# Editing a nanobody against a DUF4258 domain-containing protein

The target is a DUF4258 domain-containing protein from Rhodospirillales.

Target sequence: MAEDGEKEKPEIGKENPDAEIIPFKRPIHWSRLRADEAQTVIRERVRKNRFFLSDHAFERLDERDLTTVDVLAILRTGDVQGAPVENEHKDWEVVVVKRMPGGREAGAATIIFQDDDTILVKTVMWMDPK

Starting nanobody, numbered sequentially along the chain: QVQLQESGGGLVQAGGSLRLSCAAAGRTSDAQIMGWFRQAPGKEREFVGTMNLIFGLTYYADSVKGRFIISRDNAKNTVYLQMNSLKPEDTAVYYCAAPRPYYSRGREFYYWGQGTQVTVSS

Modelled complex:
Amino acid sequence: MAEDGEKEKPEIGKENPDAEIIPFKRPIHWSRLRADEAQTVIRERVRKNRFFLSDHAFERLDERDLTTVDVLAILRTGDVQGAPVENEHKDWEVVVVKRMPGGREAGAATIIFQDDDTILVKTVMWMDPK
Amino acid sequence: QVQLQESGGGLVQAGGSLRLSCAAAGRTSDAQIMGWFRQAPGKEREFVGTMNLIFGLTYYADSVKGRFIISRDNAKNTVYLQMNSLKPEDTAVYYCAAPRPYYSRGREFYYWGQGTQVTVSS
Repeated sequence: MAEDGEKEKPEIGKENPDAEIIPFKRPIHWSRLRADEAQTVIRERVRKNRFFLSDHAFERLDERDLTTVDVLAILRTGDVQGAPVENEHKDWEVVVVKRMPGGREAGAATIIFQDDDTILVKTVMWMDPK
Repeated sequence: QVQLQESGGGLVQAGGSLRLSCAAAGRTSDAQIMGWFRQAPGKEREFVGTMNLIFGLTYYADSVKGRFIISRDNAKNTVYLQMNSLKPEDTAVYYCAAPRPYYSRGREFYYWGQGTQVTVSS
């Protein structure tokens, strides 16, 4: 059992140990999710400002010459491509795809979180095969 | 220590205005979203509005839409809540909040300030 004798390595956030988590809204909980439902959820969460970009997504924007305006356009008006896939954390992963000005399709790989009302853009990409 | 610090609360007459500030430090200084919430005595904490700091987008609860404006100081890690046309029912403790910065799962507002009291008299 242990408690190790060096509890010195303080856990990150030790000074904020009891941060209070207050549900902003009741999260949606699904055992299955269709593409049309996922699209609706994404558009609502984006409209309510409940979306985030990963560090990796920021790097890809630079590399791909895509902007945050492009990401917003993809999320607001793009379509979920294919069936949503539940990941090992019980959240849902989709790709939202939009034909951009210039004719190429861009995509945003997106996680819909089940236990809160947010989404995370994991990465962005051009969808053409090369 | 303290990650979020609200200030600017006080007593104001109905119809008046007040500006709250929320300074973010430490882990919250890189937050992509900041939220404002309030809690009146005997009631549950309720959503007021959010600002997406990456996209500059705001979203407001219906009860404050058109009267409250969230803005940001680009030179500082500070978000503001400008409250106009205040009503007695706006009386509450106001909190700012931010999610965790290391974000593999997206999440609930995790960091909260201590709150600042706003009292609107008739």

All structures and outcomes here are computed predictions, untested by experiment.

1. The edit L57->R in CDR2 ranks far lower than the starting design, which remains the current lead. Leucine lies against target F51 and L72, while its backbone hydrogen-bonds to target N49. With arginine, the binder cannot be placed reliably, probably because a long, charged side chain suits this nonpolar patch poorly.

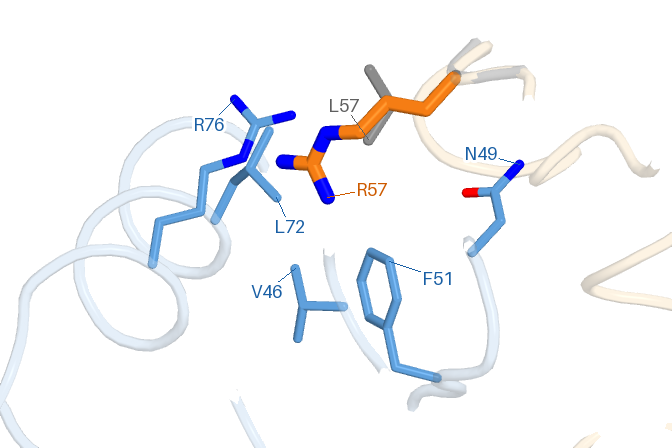
L57->R, overlaid on the earlier pose, with the old side chain gray, the new one orange, and target N49, F51, L72 and R76 blue. Only one of the repeated predictions is pictured each time, with dashes for its possible hydrogen bonds; the description keeps to bonds found in a majority of the models.

2. Q32->I, in CDR1, is expected to reduce affinity sharply. Glutamine rests on target F52 and hydrogen-bonds to the backbone of target L53, both in a strand. The mutant has no dependable pose. Isoleucine branches close to the backbone and lacks an amide, so it may lose both the fit and the bond.

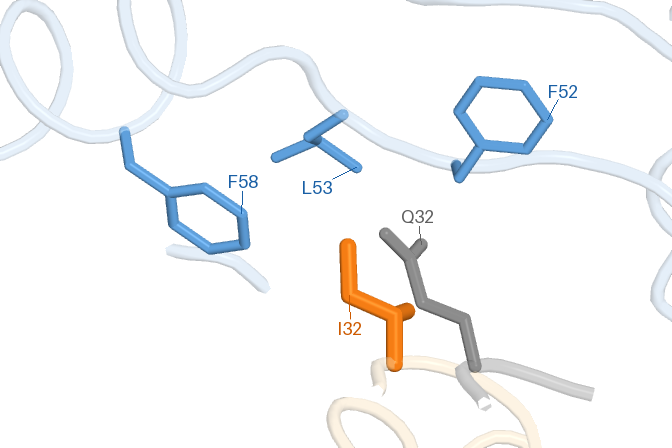
Q32->I beside target F52, L53 and F58.

3. With T50->Y in CDR2, the design ranks much worse. The small threonine only grazes target K48 and N49, and the mutant's placement is uncertain. A plausible reading is that there is too little room here for an aromatic ring.

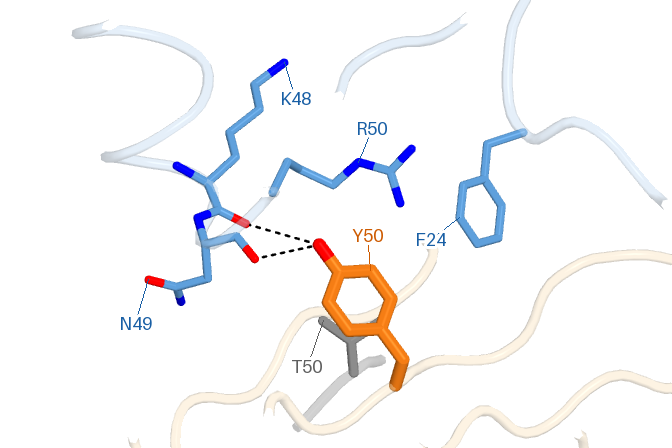
T50->Y near target F24, K48, N49 and R50.

4. The CDR3 pair P99->I/R107->E ranks higher and becomes the current lead. Isoleucine keeps proline's contact with target F52. Arginine lies against target F113 and forms salt bridges with D115 and D116, whereas glutamate scarcely reaches D116. The pose shifts, bringing binder P101 and E108 onto target F52 and giving E108 a salt bridge to target R50. These gains may outweigh the lost bridges, but neither edit can be credited alone.

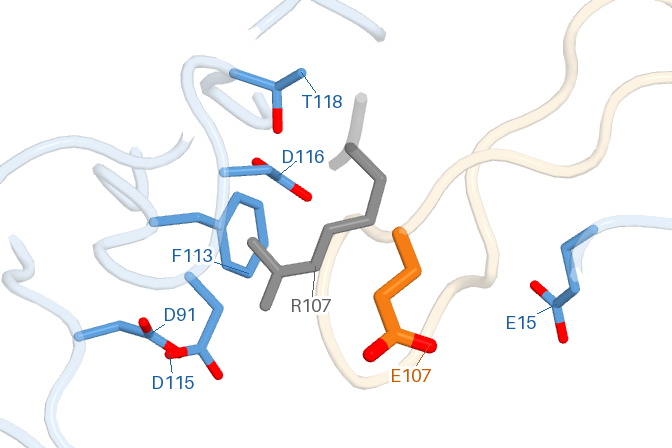
R107->E with target F113, D115 and D116.

5. For P101->F in CDR3, predicted affinity increases, and the edit is carried forward. Proline touches only target F52, while phenylalanine also reaches F113 and L120, so fuller coverage of this hydrophobic surface is the likely benefit. The binder also moves: its R27 pairs with target E15, its T50 backbone bonds to target N49, and its N52 settles against target F51.

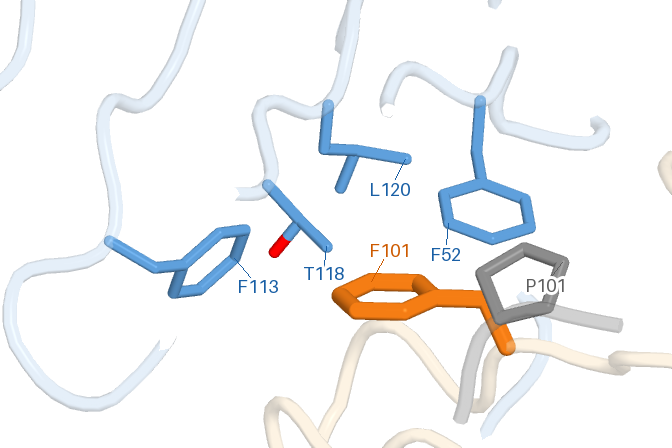
P101->F among target F52, F113, T118 and L120.

6. E107->L/Y110->S, both in CDR3, ranks worse than the current lead. In that lead, E107 forms a salt bridge with target K9 and Y110 hydrogen-bonds to target R50. Their replacements make only glancing contacts, and the shifted pose loses interactions at binder R27, T50 and Y102. The missing polar bonds may explain the decline, though the edits cannot be separated.

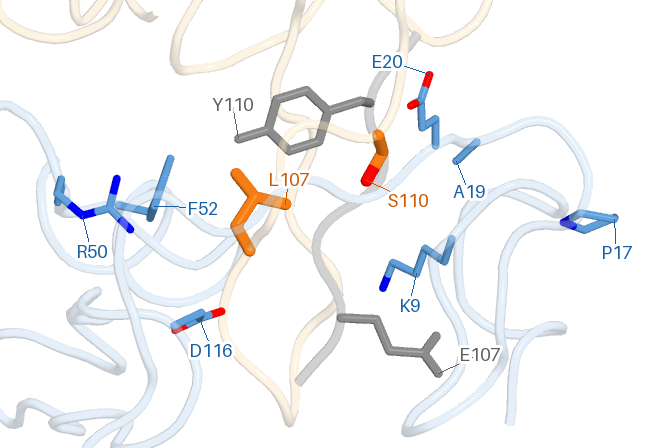
E107->L/Y110->S with target K9, A19, E20, R50 and D116.

7. After F55->Q in CDR2, predicted affinity decreases steeply. The phenylalanine ring nestles between target strand residues F51 and L53 and helix residues T68, V71 and L72. No trustworthy pose emerges with glutamine, whose polar amide is presumably a poor filling for this largely hydrophobic pocket.

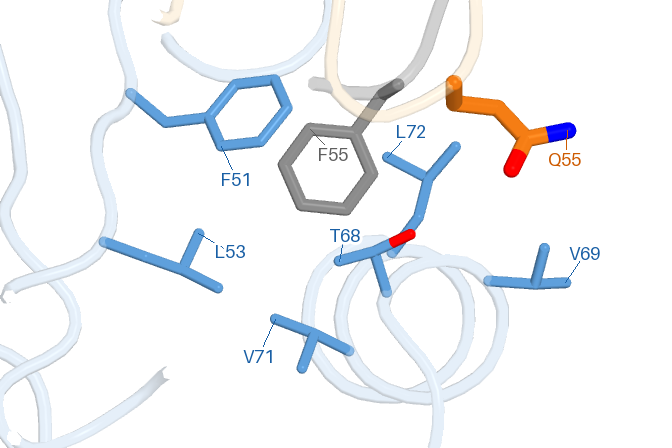
F55->Q among target F51, L53, T68, V71 and L72.

8. The CDR3 mutant R105->Y ranks about level with the current lead and is not kept. Neither side chain holds a steady contact with the target, which probably explains the indifference. Binder Y102 loses its contact with target E8 at no evident cost.

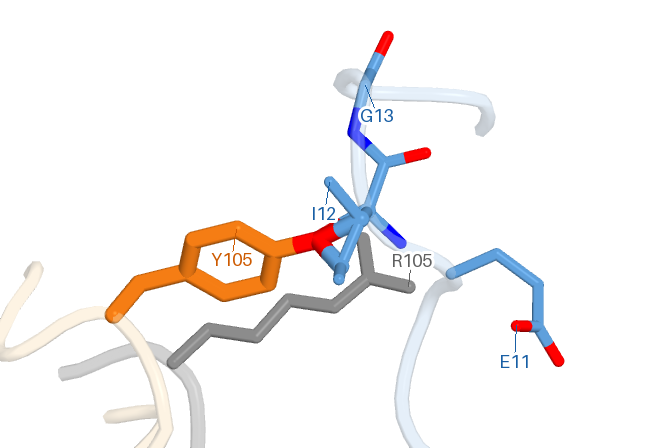
R105->Y near target E11, I12 and G13, with the earlier binder overlaid on the new pose.

9. Y103->E, in CDR3, is expected to enhance affinity, and this mutant becomes the current lead. Tyrosine contacts target E3, I111 and L120. In a shifted pose, glutamate keeps L120, meets target S54 and hydrogen-bonds to the backbone of target D55. That bond may compensate for the nearby negative charge of D55 and for contacts lost at binder R27, Y102 and F109.

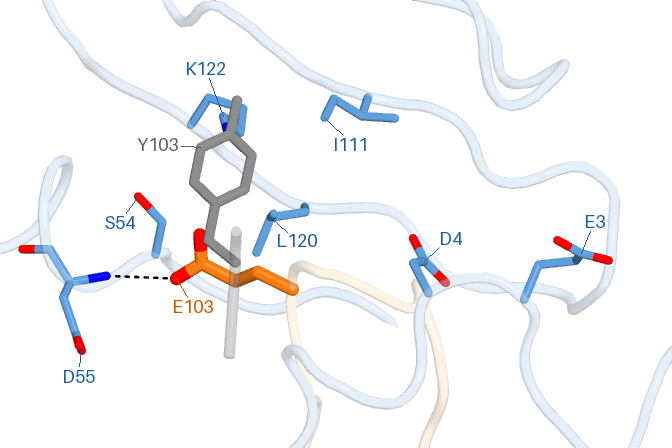
Y103->E with target E3, S54, D55, I111 and L120.

10. Combining M34->V/R100->E leaves predicted affinity essentially unchanged, so the current lead stands. Position 34 in CDR1 has no lasting target contact with either side chain. In CDR3, R100 merely brushes target F52, and glutamate does not engage the target. Contacts at binder T50 and N52 disappear without an apparent penalty.

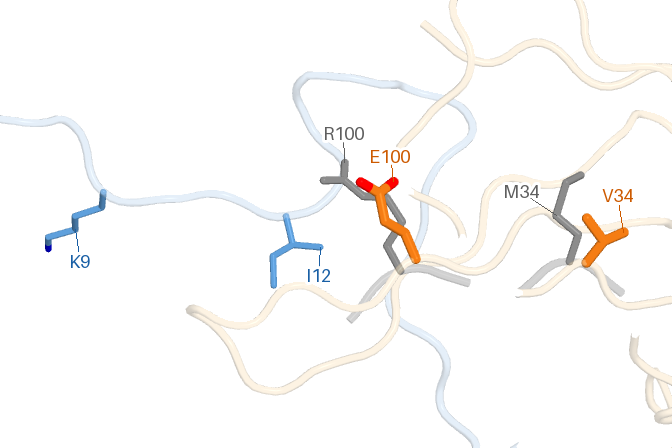
M34->V/R100->E with target K9 and I12.

11. R105->L ranks about the same as the current lead and is set aside. The pose shifts, and leucine leans on target K9 where arginine has no stable partner. Together with the tyrosine mutant, this suggests that position 105 contributes little even when it reaches the target.

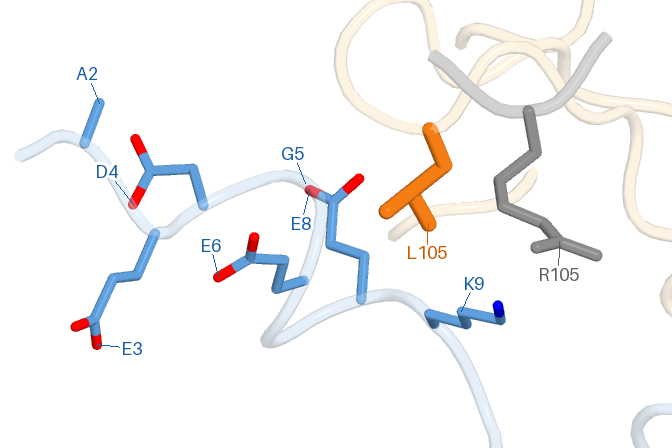
R105->L near target E6, E8 and K9.

12. The CDR2 mutant N52->D/Y59->K ranks far lower. N52 touches target F51 and hydrogen-bonds to its backbone, while Y59 lies along target R47, K48 and N49. The mutant cannot be positioned with confidence. Aspartate lacks asparagine's side-chain hydrogen-bond donor, and lysine would bring positive charge to an already positive patch, so either edit or both could be responsible.

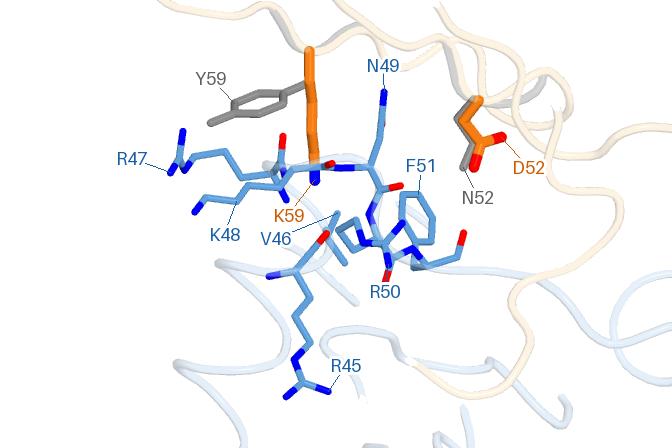
N52->D/Y59->K, overlaid on the earlier pose, with target R47, K48, N49 and F51.

13. With E108->N in CDR3, predicted affinity decreases. Glutamate forms a salt bridge with target R50 and rests against F52 and T118, although it sits near the like-charged target D117. Asparagine keeps F52 and hydrogen-bonds to target D116 and T118. These bonds apparently cannot make up for the salt bridge and the contacts that binder T50, N52 and F55 lose as the pose shifts.

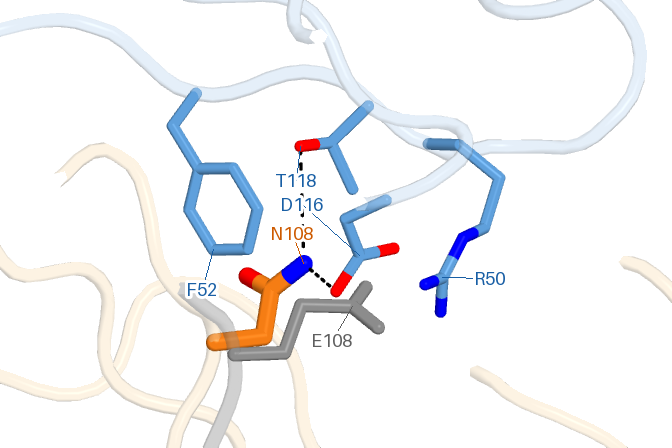
E108->N with target R50, F52, D116 and T118.

14. I54->V/Y59->W, in CDR2, makes little difference to the ranking and is not carried forward. Valine meets target F58 as isoleucine does, and tryptophan covers target R47, K48 and N49 as tyrosine does. Binder F109 regains contact with target P10. Both edits preserve the character of the side chain, which probably explains the tolerance.

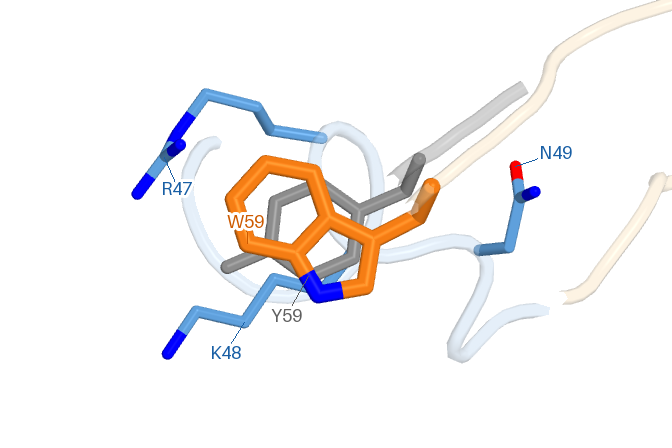
Y59->W alongside target R47, K48 and N49.

15. Q32->Y/F101->Y ranks much worse than the current lead. Y32 keeps the bond to the target L53 backbone and the contact with F58, but loses glutamine's contact with F52. Y101 still touches target F52, F113 and L120. The pose moves, and binder T50, N52 and Y59 lose contacts. With so much retained, the contacts do not fully explain the size of the drop; extra bulk at 32 or a hydroxyl in the nonpolar surroundings of 101 may contribute.

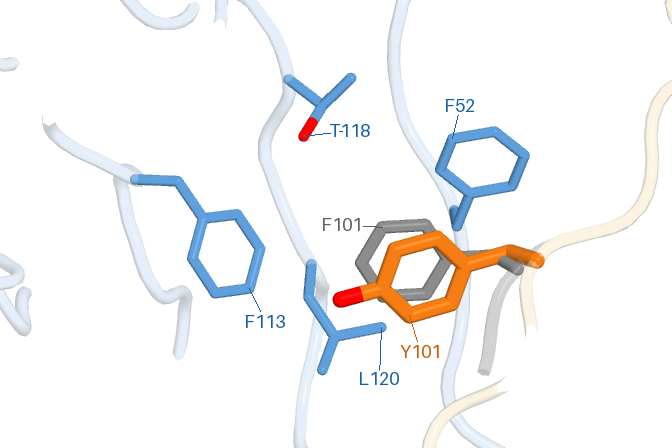
F101->Y among target F52, F113, T118 and L120.

16. Y102->F in CDR3 leaves the ranking about where it is, and the current lead is retained. Tyrosine only skims target I12, and phenylalanine has no persistent contact, so the hydroxyl appears dispensable.

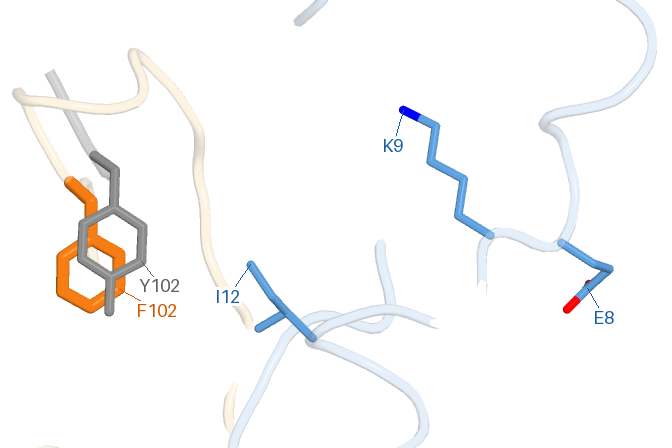
Y102->F near target E8, K9 and I12.

The best design overall is mutant 9, carrying P99->I/P101->F/Y103->E/R107->E. It ranks far higher than the starting nanobody, and its interface is predicted with confidence.

Final sequence: QVQLQESGGGLVQAGGSLRLSCAAAGRTSDAQIMGWFRQAPGKEREFVGTMNLIFGLTYYADSVKGRFIISRDNAKNTVYLQMNSLKPEDTAVYYCAAIRFYESRGEEFYYWGQGTQVTVSS

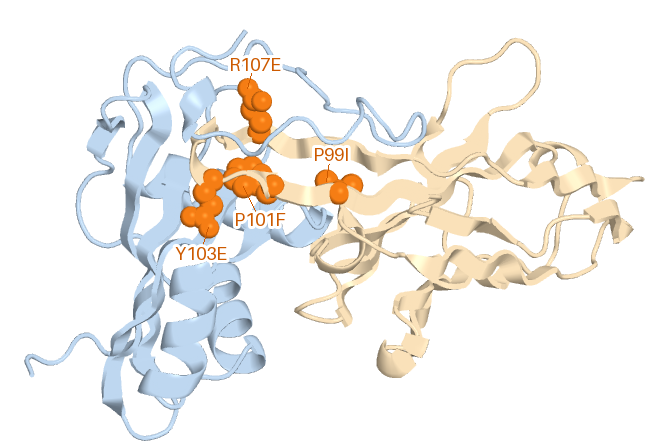
The final complex, with the target pale blue, the binder pale orange and the side chains that differ from the start as orange spheres.

The predictions favor a binder that covers the hydrophobic surfaces around the target's F51–L53 strand. In CDR2, this means an aromatic F55 and a nonpolar L57 against target F51 and L72, with an aliphatic residue at 54 against target F58. In CDR3, it means phenylalanine at 101, spanning target F52, F113 and L120.

Around these, the favored polar groups are binder Q32, N52 and E103, which bond to the target backbone, and binder E108 and Y110, which engage target R50. An aromatic residue at binder position 59 suits target R47–N49. The evidence for binder positions 52, 54, 59, 99, 107 and 110 comes only from paired edits, while 34, 100, 102 and 105 tolerate the changes tried.

The predictions disfavor polar or charged replacements at binder positions 55 and 57, a bulky ring at 50, isoleucine at 32 and loss of the negative charge at 108. They also weigh against aspartate at 52 with lysine at 59, leucine at 107 with serine at 110, and tyrosine at both 32 and 101.